The binder covered a mostly helical surface of its target, an HTH-type transcriptional regulator from Nocardioides albidus that contains an AlkX C-terminal domain. Nonpolar side chains formed the middle of this surface, with charged and polar ones around its rim.

Target sequence: MLVGHADDPRTGLEEGLRLFLETAAEDPLIGRVRSGDAHHDLVRIVTTDAAPLLVRVAEHLETAATAAWPHVDPATRGELARVLARLAVGYVTMPPEYDDSPAAIAAGLSVLLAPR

Starting binder, a 76-residue minibinder: PTEEEKRKAEEAVELYVKYPVDDPELLKLVALYGIIKIKEKYEEILKKNPNMPEEQKEQLKKFKDHYIALRKELVQ

Predicted structure:
């Protein structure tokens, strides 16, 4: 669901995060990781060995934020992008503690990257 | 993906849910399932939003590719 303005850079990031998180929430292999029933090699790939994914996502978020909000402090955007990448991966590997949908999580994460 | 590929991947997921063994060939099909699912969701979004700005389409594509990369790591 597109909740922002049609030309709002946040809308694309939110929808992309939503696509990612919804697919993960419906994925039986990810479900085994979340429940603790998965083989430990699978758990390791999405937790302790997740660095390649984290770097890729953080670089993506930093590039998108720089293009969308070029006058915001670049160092701050890099730090936020890295934090958001970890949070997004965390929501893949652990179920939400509250009744938050993937859409609600994506909206919250996308707001943190955008300037007020 | 072909209809046969989707059926094989779906059967593999059903089997893995019942008997979660770390057979490399089974895991390849289970990983393929995740790749098929995100591609289907991505295409559905594009079809429902034909006038989506290109910047938004680019973000969706990048997150699709991130998920595909994750699934490919699971079978390597």
């Amino acid at each position: 669901m597109l909740v922002g303005h049609a030309d709002d850079p946040r809308t694309g990031l939110e929808e992309g995060l939503r696509l990612f998180l919804e697919t993960a929430a419906e994925d039986p292999l990810i479900g085994r990781v979340r429940s603790g029933d998965a083989h430990h090699d699978l758990v390791r790939i999405v937790t302790t060995d997740a660095a390649p994914l984290l770097v890729r996502v953080a670089e993506h978020l930093e590039t998108a934020a720089t293009a969308a909000w070029p006058h915001v402090d670049p160092a701050t955007r890099g730090e936020l992008a890295r934090v958001l990448a970890r949070l997004a991966v965390g929501y893949v590997t652990m179920p939400p503690e509250y009744d938050d949908s993937p859409a609600a999580i994506a909206a919250g994460l996308s707001v943190l990257l955008a300037p007020r | 993906p072909t209809e046969e590929e989707k059926r094989k991947a779906e059967e593999a997921v059903e089997l893995y849910v019942k008997y979660p063994v770390d057979d490399p060939e089974l895991l390849k099909l289970v990983a393929l399932y995740g790749i098929i699912k995100i591609k289907e969701k991505y295409e559905e979004i594009l079809k429902k939003n034909p006038n989506m700005p290109e910047e938004q389409k680019e973000q969706l594509k990048k997150f699709k590719d991130h998920y595909i990369a994750l699934r490919k790591e699971l079978v390597q």

At the start, the binder's third helix lay along target G16, L17, F20 and H60, its second helix crossed L19 and T23, and its first reached P28 and L29. All structures and binding outcomes here were computed, and none was measured.

## Trial 1: F63Y

Compared with the starting design, the binder carrying F63Y showed a large loss of predicted affinity. Binder F63, in the third helix, had rested against target G16, L17, F20 and H60, and the tyrosine variant could not be placed reliably. The added hydroxyl may have lacked room or a partner in this largely nonpolar spot.

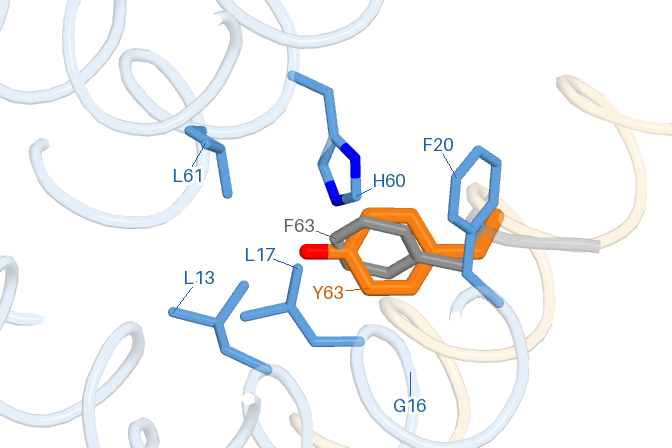
F63Y laid onto the earlier pose near target G16, L17, F20 and H60, with the old side chain gray, the new one orange and target residues blue. In every panel, a dashed line is a polar contact in that particular model; the discussion ignores those that don't recur across predictions.

## Trial 2: H66L

The H66L variant gained predicted affinity and became the working design. In the third helix, histidine had touched target F20, R56, V57 and H60, hydrogen bonding to the last. Leucine gave up that bond and the R56 contact, kept the other packing and reached target L61. Nonpolar fit here seemed to be worth more than the hydrogen bond, although contacts also changed elsewhere.

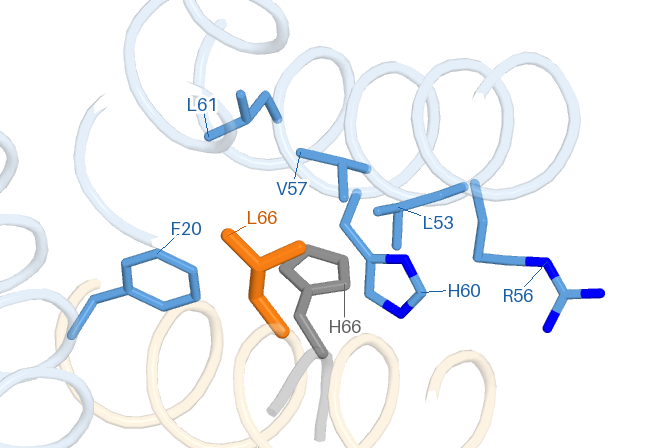
H66L among target F20, V57, H60 and L61.

## Trial 3: E14D

E14D was predicted to be roughly binding-neutral and was not kept. Glutamate in the first helix had formed a salt bridge with target R32, whereas the shorter aspartate made no lasting contact. The bridge apparently contributed little, as is common for pairs exposed to water.

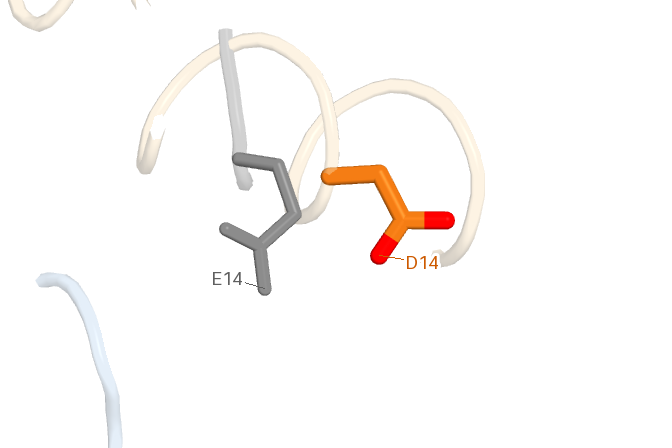
E14D, with the old binder laid onto the new pose and no target residue near enough to draw.

## Trial 4: K41L

Given K41L, the model expected greatly diminished binding. This second-helix lysine had lain against target T23 and formed salt bridges with target E22 and E26. With leucine, no dependable complex emerged, probably because the acidic patch had lost its positive partner.

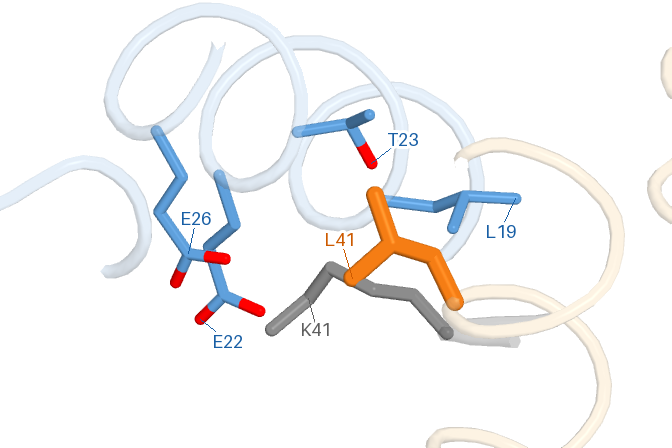
K41L laid onto the earlier pose beside target E22, T23 and E26.

## Trial 5: I38K

Against the working design, the binder carrying I38K showed a steep drop in predicted affinity. Isoleucine in the second helix had packed against target L19 and T23, and the lysine variant had no well-defined binding position. A long, charged side chain may have been hard to accommodate there.

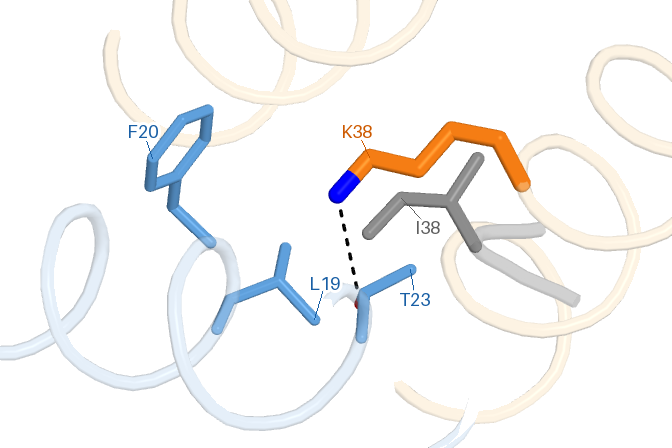
I38K beside target L19, F20 and T23.

## Trial 6: L66Y

The L66Y variant lost a great deal of predicted affinity. Leucine had fitted among target F20, V57, H60 and L61, but with tyrosine the model could not settle on a pose. Since both histidine and leucine had been accommodated, the larger ring and its hydroxyl probably exceeded the available space.

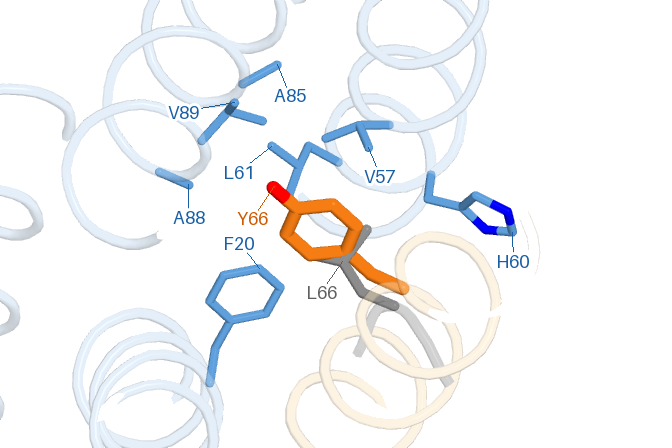
L66Y among target F20, V57, H60, L61 and A88.

## Trial 7: Q56E

Q56E was a large predicted loss for binding. The binder's third-helix glutamine had hydrogen bonded to the backbone of target A6 and touched T11 and G12. Glutamate lost these contacts and put a negative charge near target E15. Repulsion and the missing hydrogen bond could both have contributed.

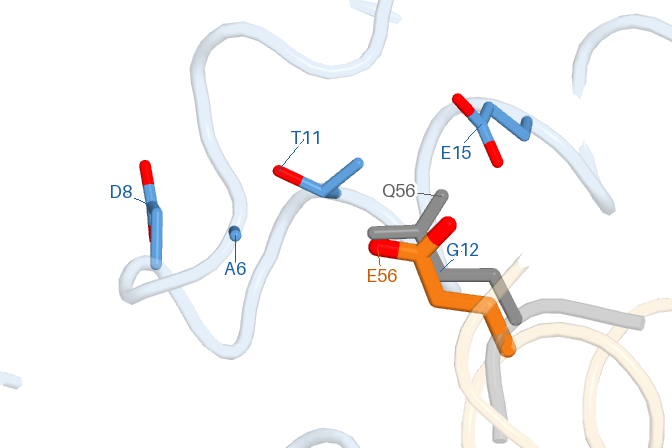
Q56E near target A6, T11, G12 and E15.

## Trial 8: L70N

With L70N, the model expected much weaker binding. Leucine in the third helix had contacted target F20, L53 and V92, while the asparagine variant could not be docked with confidence. These nonpolar neighbors offered an amide no side-chain hydrogen bonds to replace those with water, a likely cause of the loss.

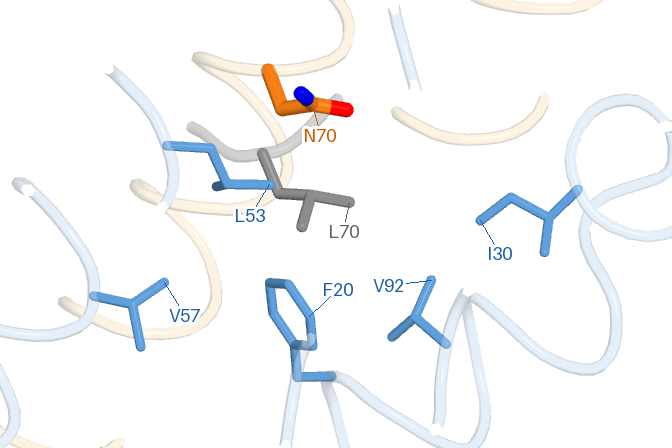
L70N among target F20, L53 and V92.

## Trial 9: D65P

Relative to the working design, the binder carrying D65P showed a severe loss of predicted affinity. Aspartate had only grazed target H60, so its contacts did not explain why the variant lacked a reliable pose. Proline cannot donate a backbone hydrogen bond and probably distorted the third helix, which carried much of the interface.

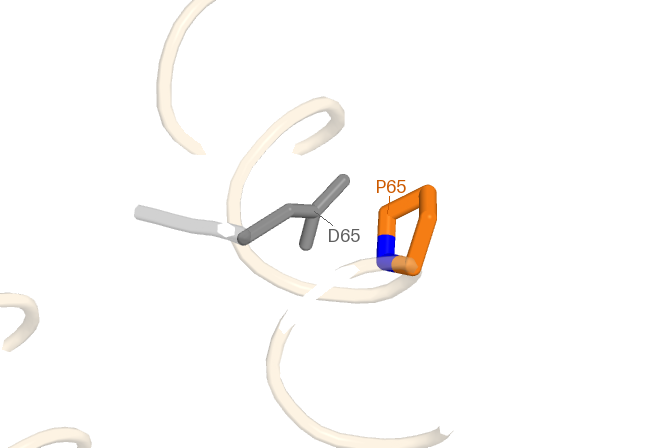
D65P laid onto the earlier pose, with no target residue near enough to draw.

## Trial 10: K62F

The K62F variant gained predicted affinity and was carried forward alongside H66L. Lysine, in the third helix, had been touching only target A64. The binder shifted on the target, and phenylalanine settled among target L61, A64, A65, W69, A81 and L84. Filling this nonpolar pocket with an aromatic ring plausibly drove the gain, though the shift also rearranged first-helix contacts.

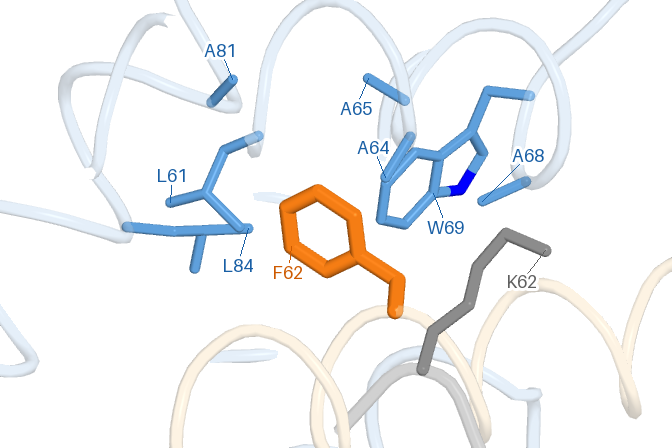
K62F among target L61, A64, A65, W69, A81 and L84.

## Trial 11: A69E

A69E was about neutral for predicted binding and was set aside. The binder's third-helix alanine had brushed target V57, and glutamate packed against both V57 and H60. It formed no salt bridge, and the extra contact brought no evident benefit.

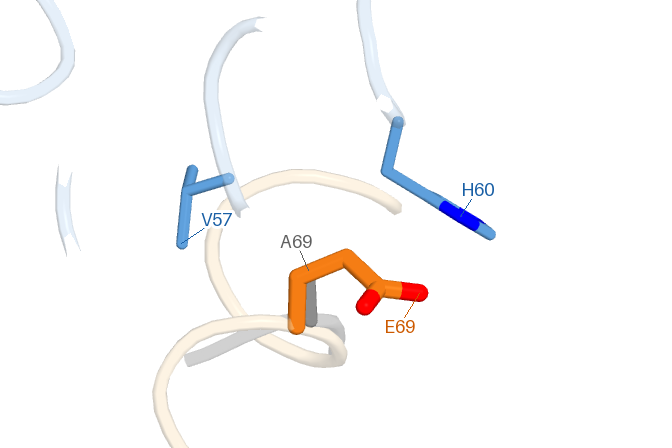
A69E beside target V57 and H60.

## Trial 12: V17I

Given V17I, the model expected essentially unaltered binding, and valine stayed. Both side chains reached from the first helix to target P28. Isoleucine's additional carbon found no new partner, consistent with the flat result.

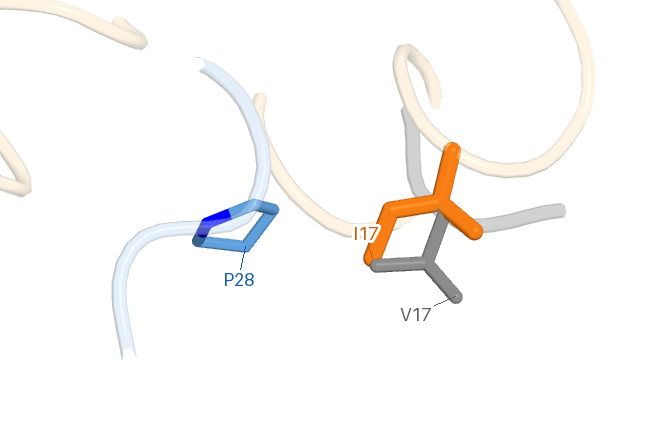
V17I beside target P28.

## Trial 13: F63I

Compared with the working design, the binder carrying F63I showed little change in predicted affinity and was not adopted. Isoleucine retained phenylalanine's contacts with target L13, G16, L17 and F20. It lost target L84, which binder L66 picked up. The site appeared to need nonpolar bulk, but not necessarily a ring.

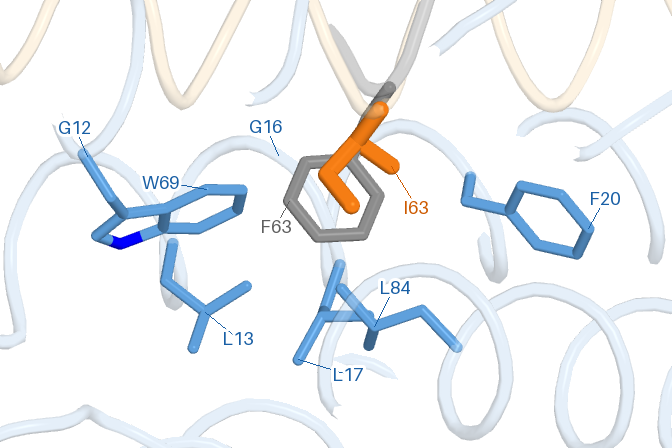
F63I near target L13, G16, L17, F20 and L84.

## Trial 14: F62G

The F62G variant lost predicted affinity. Glycine vacated the pocket around target W69, A81 and L84 and barely reached H60 and L61. Binder Q59 also lost its hydrogen bond to the backbone of target A68. The result supported a role for the ring, although glycine may also have loosened the helix.

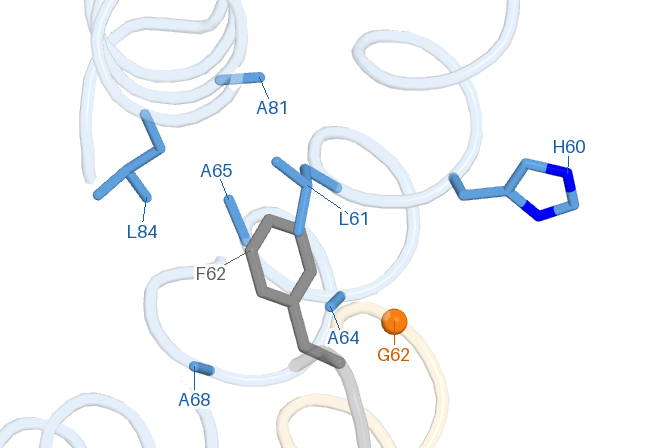
F62G near target H60, L61, A64, A81 and L84.

## Trial 15: I38N

I38N was a predicted gain for binding and joined H66L and K62F in the working design. Asparagine only skimmed target L19 and T23, where isoleucine had packed, and several contacts elsewhere disappeared. The contacts did not explain the improvement. Nonpolar packing was evidently dispensable here, so the earlier loss with lysine more likely reflected its length or charge.

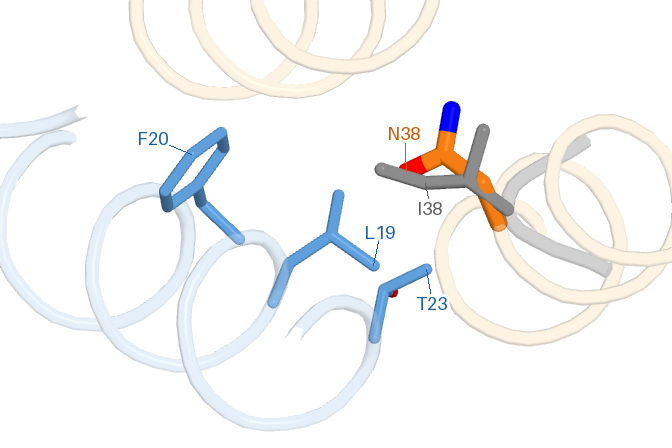
I38N beside target L19, F20 and T23.

## Trial 16: F63Y

With F63Y in this newer background, the model again expected greatly diminished binding, and phenylalanine was retained. Tyrosine touched the same target residues, L13, G16, L17 and L84, so lost contacts were not the explanation. With isoleucine tolerated and tyrosine twice disfavored, a poorly accommodated hydroxyl was the likeliest cause.

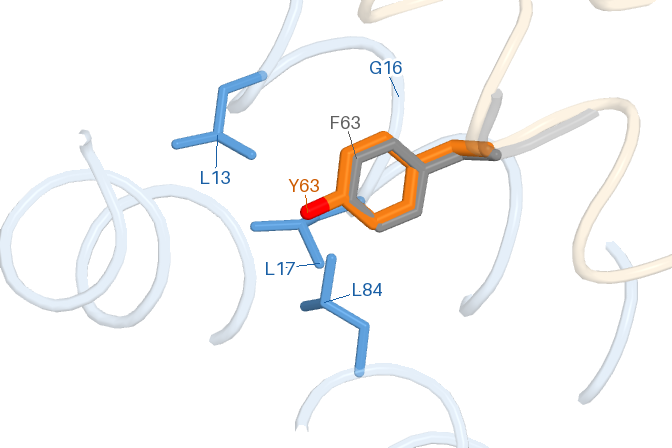
F63Y near target L13, G16, L17 and L84.

## The final design and the target's preferences

The best design carried H66L+K62F+I38N. It was predicted to bind far better than the starting design, with a confidently modelled interface.

Final binder: PTEEEKRKAEEAVELYVKYPVDDPELLKLVALYGIIKNKEKYEEILKKNPNMPEEQKEQLKFFKDLYIALRKELVQ

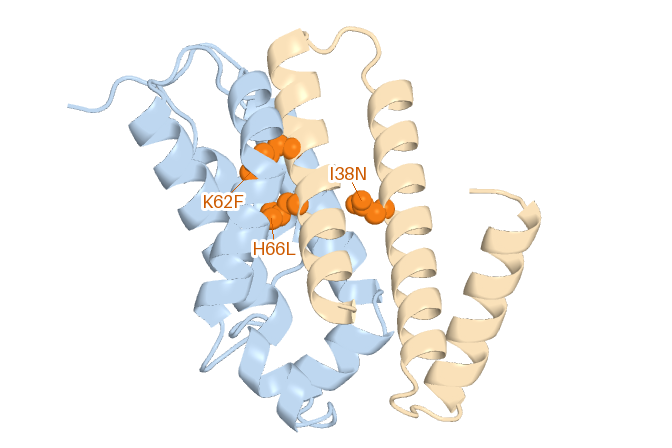
The final complex, with the target pale blue, the binder pale orange and the side chains changed from the start as orange spheres.

The predictions favored an unbroken third helix presenting nonpolar side chains at binder positions 62, 63, 66 and 70. Position 62 did best with phenylalanine, in the pocket by target W69 and L84. Position 63 accepted phenylalanine or isoleucine against target L13 and L17, and leucine suited both 66 and 70 beside target F20.

Around that core, the model preferred a positive binder K41 opposite target E26, a neutral binder Q56 near target E15, and a small polar asparagine at binder position 38. The mutations tried at binder positions 14, 17 and 69 made little difference. The predictions argued against tyrosine at 63 or 66, glycine at 62, asparagine at 70, proline at 65, lysine at 38, leucine at 41 and a negative charge at 56.